# Editing a nanobody against a DUF4440 protein

The starting design was a 114-residue nanobody set against strands and loops of a DUF4440 domain-containing protein from Valvatida. All structures and binding effects here were computed, not measured, and may be mistaken.

Target sequence: MGSLSVLKKIADKPKARRKNDSSQLFYRIQTESGSRYNQEDIMSEQLGLIQNRNQKFKELFEGGDIEALGDALYVQDCKMMVPGEKTAEGKEDAKKLLTSLKTEGAVVVNLQAIEVGPVNGGDVLYERGDYDFAKADKTPLKMGKYLVIWKRIDGEYKRYTEILNSGNNSNA

Starting nanobody: QVQLQESGGGLVQAGGSLRLSCAASGSIYSFRGVGWYRQAPGKQREFVAISRSRSIDYAGSVKGRFTISRDNAKNTVYLQMNSLEPEDTAVYYCNVYYNGQSYWGQGTQVTVSA

Predicted complex (target, then binder):
């Protein structure tokens, strides 16, 4: 059974307690009971936590309070890698990049988390998602995909290292 | 270079329907965002709808009446407009976001008579 893993396990374990079917299908993605794996609950919780942080990002960015945004959402020694820009090193550099987006006309932001893991990542989580920064009339200004490493600092997840990619085929 | 051509506009009575089309050079599934905007005489261009990689958003005034969709085989994005009202009268523009830039079509006129 190999570790079913806590491992991944959070993956194909014994059907636990409340399962009715049980049987030998421990490795098939066959059972969808809640205990299957507590993983679905943990993954959903982790996703929700990061979605709440992204909602906070949106509120502060759209409200124009870049100082509060940096303080609430970024680790002091964060890194921010944006296409075509030098790596921002530290929270103050990240604030400068966010401010320059506002100067270019960005008013609306949408961050859509697609995947957050690993399961039971504890103080360190990754997030993969899509971003959209737009003008007041919602004309897109910057769009693409991202990866963010989050660190939990004093009980809250903050952005530690992030990379943005335009996502368009540059060979087109 | 991205080239966009809108079509499907015209005159329609209130309550009627139209479907706008926007043919794009290249494959539209490789564009991060495709959308529709409109401009009435004497007004600024305003947002109507956008289809992103994993989401669709509509202006509140058209939500429930308009539907954006894509046909990747034809490199075309559509705007289905139902229950049209005189206030929907405008030139409708297609927009795509590609490689860091927005591209606009030339527009197609939609006129909704009372």
């Amino acid at each position: 059974m190999g570790s079913l893993s806590v491992l991944k396990k959070i993956a194909d374990k014994p059907k636990a307690r409340r399962k009715n079917d049980s049987s030998q299908l421990f490795y098939r993605i066959q059972t969808e009971s809640g205990s299957r794996y507590n993983q679905e609950d943990i993954m959903s919780e982790q996703l929700g936590l990061i979605q709440n942080r992204n909602q906070k990002f949106k509120e502060l960015f759209e409200g124009g309070d870049i100082e509060a945004l940096g303080d609430a959402l970024y680790v002091q020694d964060c890194k921010m890698m944006v296409p075509g820009e030098k790596t921002a090193e530290g929270k103050e550099d990240a604030k400068k990049l966010l401010t320059s987006l506002k100067t270019e006309g960005a008013v609306v932001v949408n961050l859509q988390a697609i995947e957050v893991g690993p399961v039971n990542g504890g103080d360190v989580l990754y997030e993969r998602g899509d971003y959209d920064f737009a003008k007041a009339d919602k004309t897109p200004l910057k769009m693409g995909k991202y990866l963010v490493i989050w660190k939990r600092i004093d009980g809250e997840y903050k952005r530690y290292t992030e990379i943005l990619n335009s996502g368009n085929n540059s060979n087109a | 270079q991205v080239q966009l051509q809108e079509s499907g506009g015209g005159l329609v009575q209130a309550g009627g329907s139209l479907r706008l089309s926007c043919a794009a050079s290249g494959s539209i599934y490789s564009f991060r965002g495709v959308g529709w905007y409109r401009q009435a005489p004497g007004k600024q261009r305003e947002f109507v709808a956008i289809s992103r990689s994993r989401s669709i958003d509509y202006a509140g005034s058209v939500k429930g009446r308009f539907t954006i969709s894509r046909d990747n085989a034809k490199n075309t994005v559509y705007l289905q407009m139902n229950s049209l009202e005189p206030e929907d009268t405008a030139v409708y523009y297609c927009n795509v976001y590609y490689n860091g830039q927005s591209y606009w079509g030339q527009g197609t006129q939609v006129t909704v008579s009372a």

Numbering is sequential along each chain, not by an antibody scheme.

All three binding loops, or CDRs, met the target. In CDR3, Tyr97 lay along target residues Pro140 to Met143, hydrogen bonding to their backbone. Arg32 in CDR1 and Arg54 in CDR2 formed salt bridges with target Asp130, as did Arg52 in CDR2 with target Asp132. Framework residues Tyr37, Phe47 and Trp104 rested against the target loop carrying Lys138 and Thr139.

## 1. p.Asp57Ser

The CDR2 edit p.Asp57Ser came out behind the starting design in the prediction. Aspartate had formed a salt bridge with target Lys138, whereas serine hydrogen bonded to target Gln112. The neutral contact may have been a poor exchange for the charge pair.

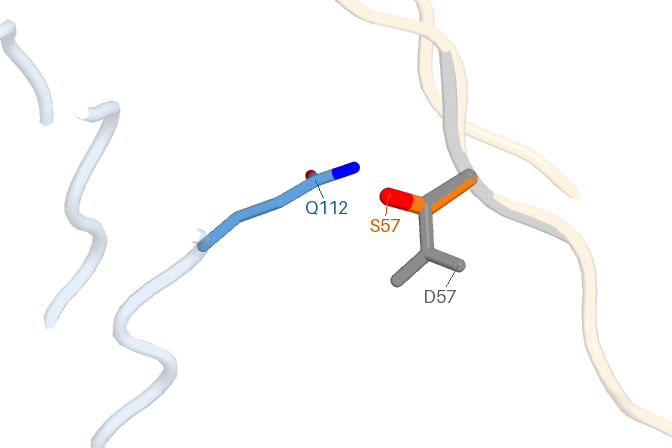
The p.Asp57Ser site near target Gln112, with the old binder laid onto the new pose, the old side chain gray, the new one orange and target residues blue. In every panel, a dashed line is a polar contact in that particular model; the text follows the consensus of the predictions, so the two can differ.

## 2. p.Asp57Phe and p.Tyr98Asn

Pairing p.Asp57Phe with the CDR3 edit p.Tyr98Asn was computed to be strongly unfavorable. It removed the charge facing target Lys138 and the ring resting on target Asn168. The candidate could not be placed reliably, so its new contacts were unknown.

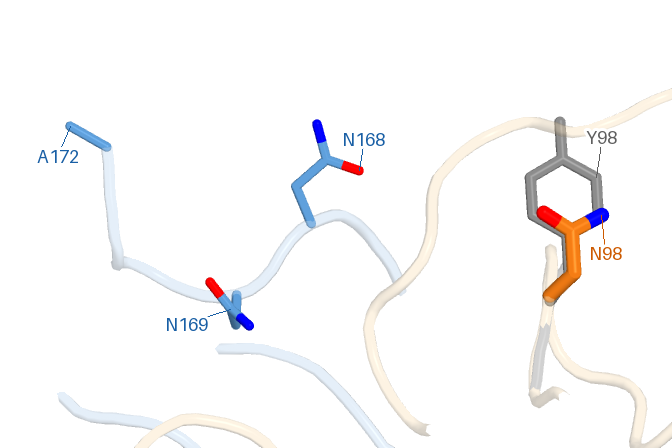
The p.Tyr98Asn site with target Asn168, Asn169 and Ala172.

## 3. p.Arg32Gln and p.Tyr97Gly

With p.Arg32Gln in CDR1 and p.Tyr97Gly in CDR3, the candidate fell far behind in the prediction. Glutamine could not keep the salt bridge to target Asp130, and glycine had no side chain to lay along target Pro140 to Met143. No dependable binding geometry emerged, and either loss could have been responsible.

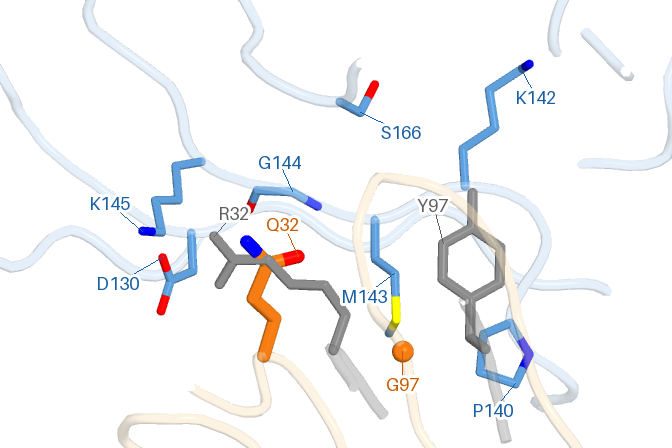
The p.Arg32Gln and p.Tyr97Gly sites with target residues including Asp130, Pro140 and Met143.

## 4. p.Arg54Phe and p.Asp57Gly

Two CDR2 edits, p.Arg54Phe and p.Asp57Gly, were together computed to be highly unfavorable. The original residues had paired with target Asp130 and Lys138, respectively. Losing both charges, perhaps with added flexibility from glycine, might explain why the nanobody found no convincing position.

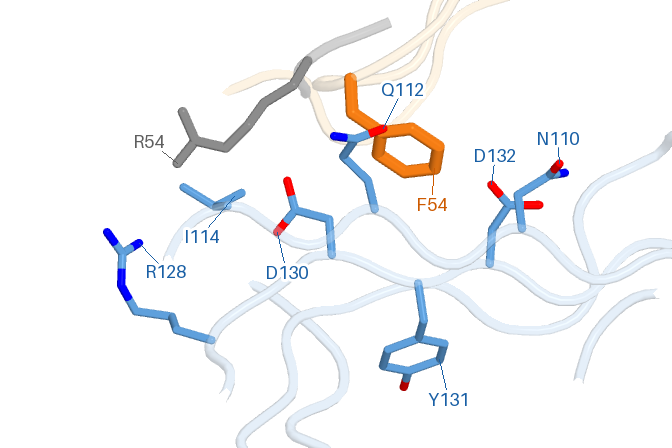
The p.Arg54Phe site with target residues including Ile114, Arg128 and Asp130.

## 5. p.Asp57Tyr and p.Tyr98Phe

The prediction put p.Asp57Tyr with p.Tyr98Phe far behind the starting design. One edit removed the charged partner of target Lys138, and the other took the hydroxyl off the ring beside target Asn168. The modelled complex was too uncertain to show what replaced those contacts.

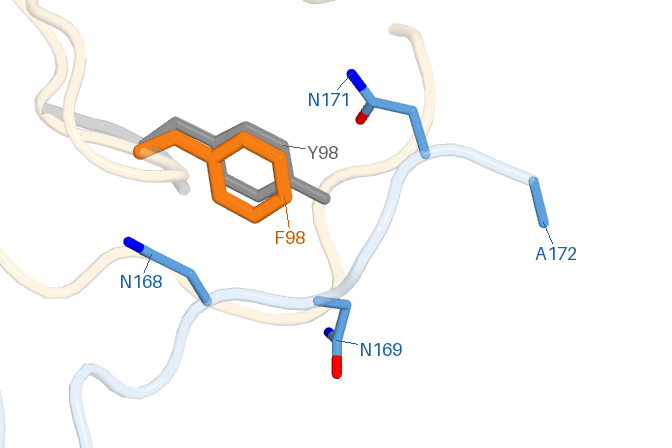
The p.Tyr98Phe site with target Asn168, Asn169, Asn171 and Ala172.

## 6. p.Tyr98Pro

On its own, p.Tyr98Pro was computed to be very unfavorable, leaving the starting design as the current lead. Tyrosine had leaned on target Asn168, while the proline candidate had no reliable placement. Proline restricts the backbone and lacks an amide hydrogen, so it may have distorted CDR3 next to binder Tyr97.

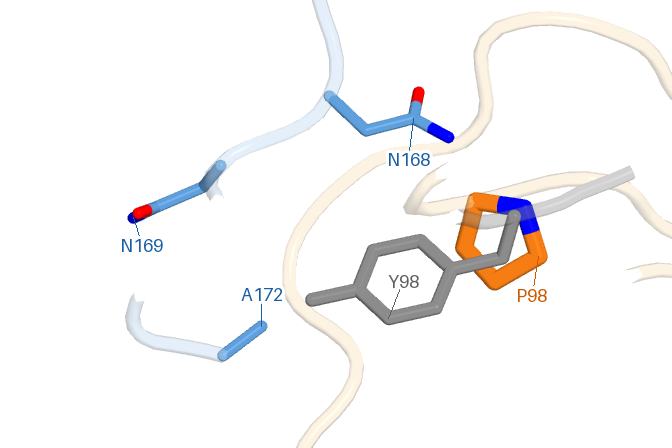
The p.Tyr98Pro variant laid onto the earlier design's pose, with target Asn168, Asn169 and Ala172.

## 7. p.Ile28Val and p.Ser102Asn

Combining p.Ile28Val in CDR1 with p.Ser102Asn in CDR3 came out ahead in the prediction, and both edits were carried forward in the current lead. Binder residue 28 made no consistent target contact in either form, and Asn102 kept serine's hydrogen bond to the backbone of target Pro140.

Nearby, binder Asn99 gained contact with target Asn168 and a hydrogen bond to the backbone of target Asn169. This suggested a better-seated CDR3, although neither edit could be credited alone.

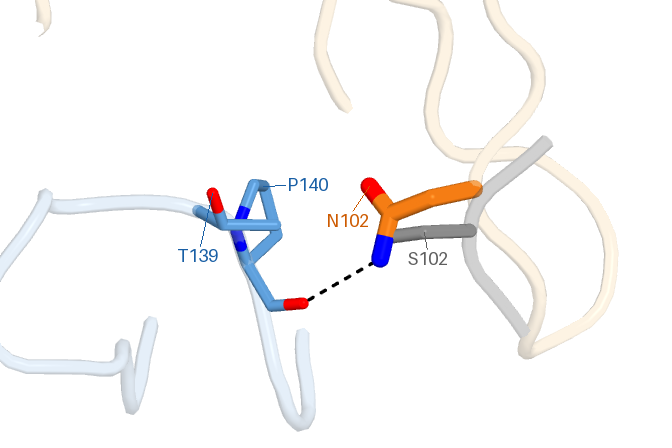
The p.Ser102Asn site with target Thr139 and Pro140.

## 8. p.Asn102Asp

The CDR3 edit p.Asn102Asp landed far behind the current lead in the prediction. Asparagine had hydrogen bonded to the backbone of target Pro140, which can only accept such a bond. Aspartate is similar in shape but charged, with no side-chain donor. That offered a plausible cause, though there was no trustworthy structure to check it against.

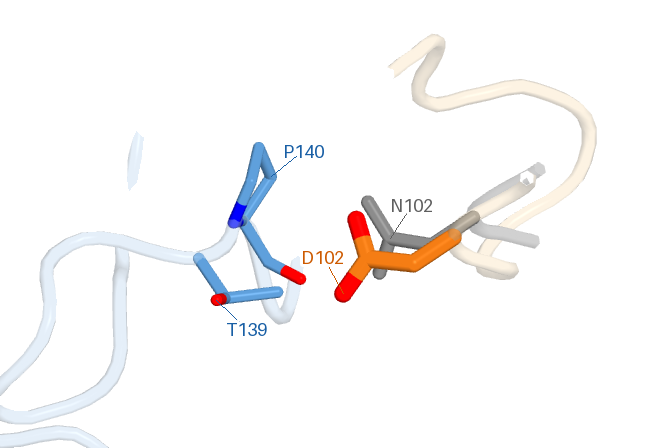
The p.Asn102Asp variant laid onto the earlier design's pose, with target Thr139 and Pro140.

## 9. p.Ile50Thr and p.Asn99Trp

Together, p.Ile50Thr in CDR2 and p.Asn99Trp in CDR3 were computed to be strongly unfavorable. Binder residue 50 shifted from grazing target Pro140 to grazing Lys138. Trp99 still lay against target Asn168 and Asn169, but the hydrogen bond to the Asn169 backbone gave way to one from its own backbone to Asn168. These modest changes did not explain so large a setback.

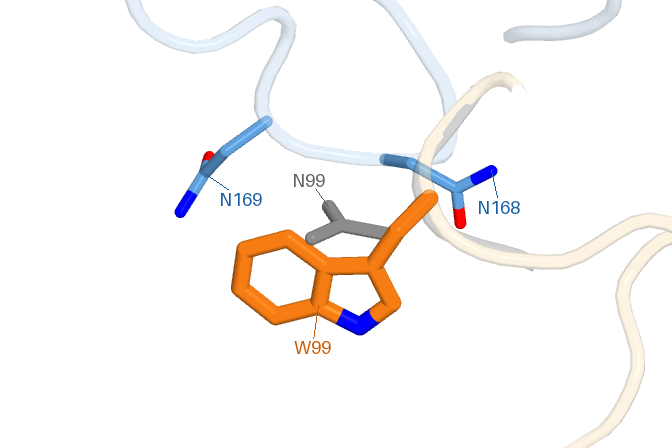
The p.Asn99Trp site with target Asn168 and Asn169.

## 10. p.Asp57Tyr and p.Tyr98Trp

A candidate carrying p.Asp57Tyr and p.Tyr98Trp came out behind in the prediction. In the current lead, these positions only brushed target Asn110 and Asn169, respectively, and the larger rings added little contact. Binder Arg32 regained a salt bridge to target Asp130, but Tyr97 lost contact with target Lys142, and Asn99 lost its packing against target Asn168 and its bond to Asn169. The CDR3 losses may have outweighed the gain.

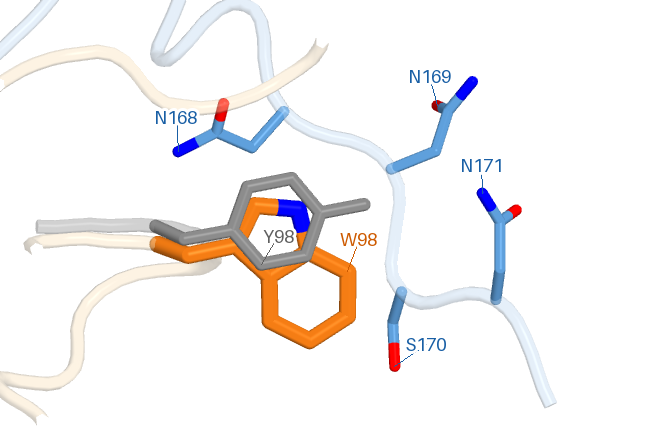
The p.Tyr98Trp site with target Asn168 through Asn171.

## 11. p.Ser53Gly

In CDR2, p.Ser53Gly was computed to be unfavorable. Both residues merely skimmed target Asp130, so the effect was probably indirect, perhaps through a looser loop. Neighboring Arg52 traded packing against target Asp132 for contacts with Lys138 and Pro140, and binder Asn99 lost its bond to target Asn169.

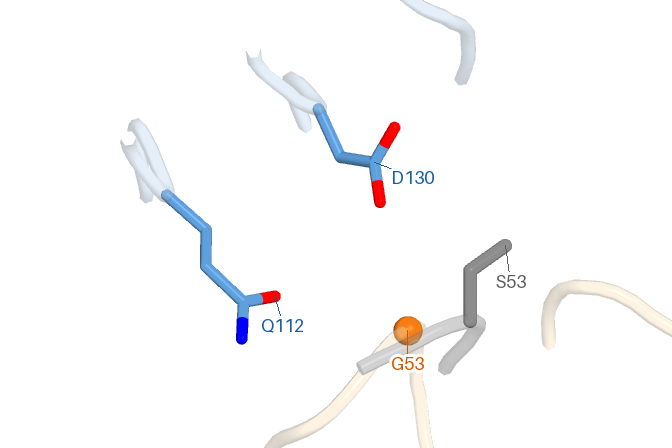
The p.Ser53Gly site with target Gln112 and Asp130.

## 12. p.Asp57Leu

The prediction placed p.Asp57Leu behind the current lead. Leucine settled against target Lys138, whereas aspartate had only grazed target Asn110. However, binder Tyr97 lost contact with target Lys142, and Asn99 again lost its bond to target Asn169. Better local packing apparently came at a cost elsewhere.

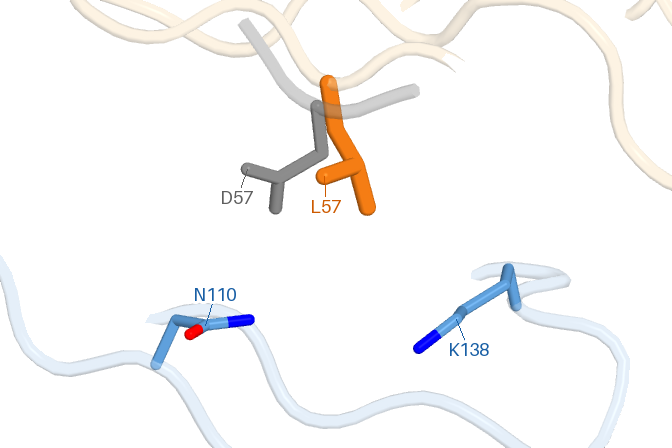
The p.Asp57Leu site with target Asn110 and Lys138.

## 13. p.Arg32Asn and p.Gly33Ala

The adjacent CDR1 edits p.Arg32Asn and p.Gly33Ala came out about level in the prediction and were not kept. Arginine had covered target Met143 and Gly144, while the shorter asparagine scarcely reached Met143. Alanine made firmer contact with that methionine than glycine had, so its methyl group may have compensated, as may a new salt bridge from binder Arg45 to target Asp137.

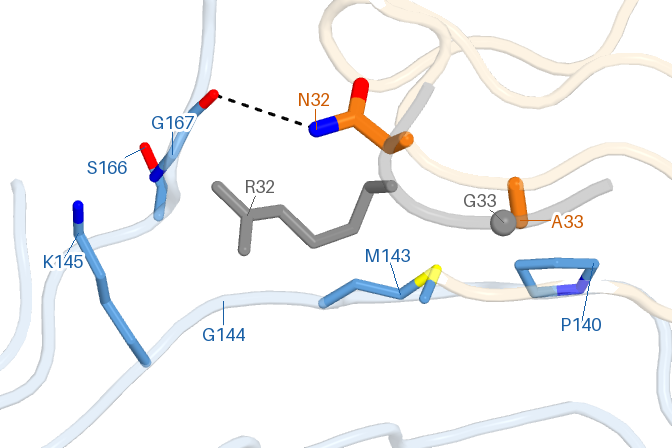
The p.Arg32Asn and p.Gly33Ala sites with target residues including Met143, Gly144 and Lys145.

## 14. p.Arg54His

The CDR2 edit p.Arg54His was computed to be favorable and joined the current lead. Histidine kept the contact with target Ile114 and replaced the salt bridge to target Asp130 with a hydrogen bond. Binder Arg52 also gained contact with target Asn110.

Arginine at position 54 had held a positive charge close to target Arg128. The shorter, mostly neutral histidine probably eased that repulsion while still giving Asp130 a partner.

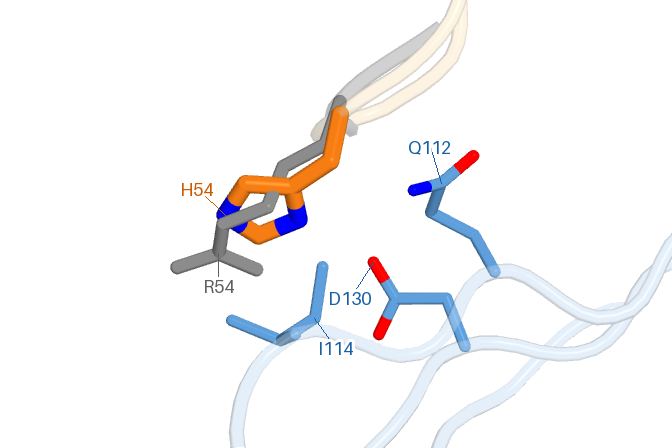
The p.Arg54His site with target Gln112, Ile114 and Asp130.

## 15. p.Arg32Leu and p.His54Tyr

Adding p.Arg32Leu and p.His54Tyr left the candidate behind in the prediction, and neither edit was kept. Leucine touched target Met143 and Gly167 but lacked arginine's hydrogen bond to the backbone of target Ser166. Tyrosine rested against target Asp130 without histidine's hydrogen bond or its contact with target Ile114. Binder Asn99 also let go of target Asn169. The lost polar contacts were a plausible cause, though the two edits could not be separated.

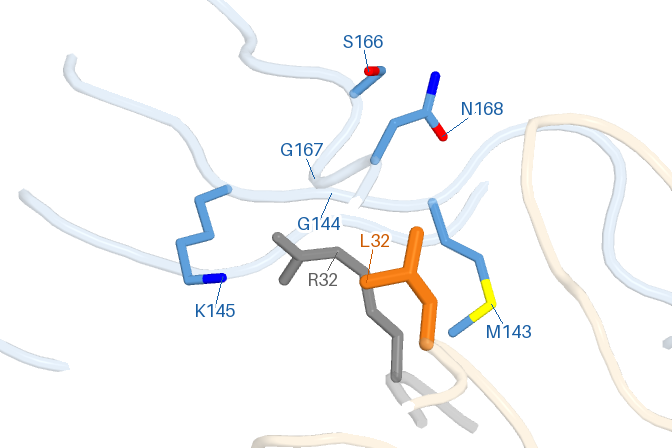
The p.Arg32Leu site with target residues including Met143, Ser166 and Gly167.

## The final design and what the target wants

The best design was candidate 14, carrying p.Ile28Val, p.Arg54His and p.Ser102Asn. It came out far ahead of the start in the prediction, with moderate confidence in its modelled interface.

Final nanobody: QVQLQESGGGLVQAGGSLRLSCAASGSVYSFRGVGWYRQAPGKQREFVAISRSHSIDYAGSVKGRFTISRDNAKNTVYLQMNSLEPEDTAVYYCNVYYNGQNYWGQGTQVTVSA

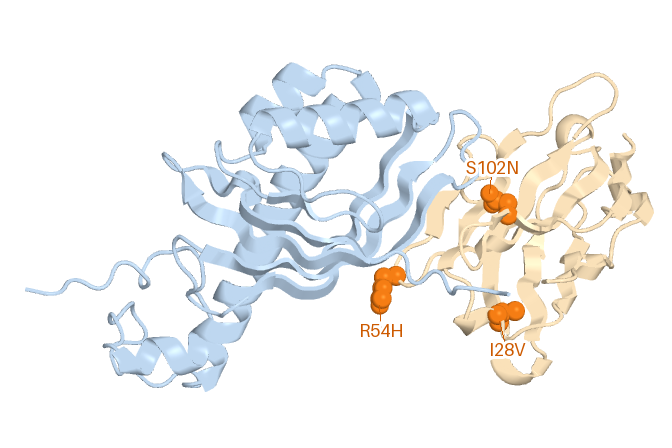
The whole final complex, with the target pale blue, the binder pale orange and side chains that differ from the start as orange spheres.

The predictions favored a CDR3 that hydrogen bonded to the target's backbone: aromatic Tyr97 along Pro140 to Met143, Asn99 at Asn169, and a neutral donor such as Asn102 at Pro140. In CDR2, they favored a compact, polar His54 between target Ile114 and Asp130. The best design also kept Arg52 paired with target Asp132, Tyr37 and Phe47 against target Lys138, and Arg32 over target Met143, although Asn32 with Ala33 did about as well.

The predictions argued against a negative charge at binder position 102, proline at 98 and glycine at 53. Every candidate that replaced binder Asp57 or Tyr98 also fell behind, though often with accompanying edits. Extra bulk or local packing brought no predicted benefit when CDR3 lost its hydrogen bond to the backbone of target Asn169.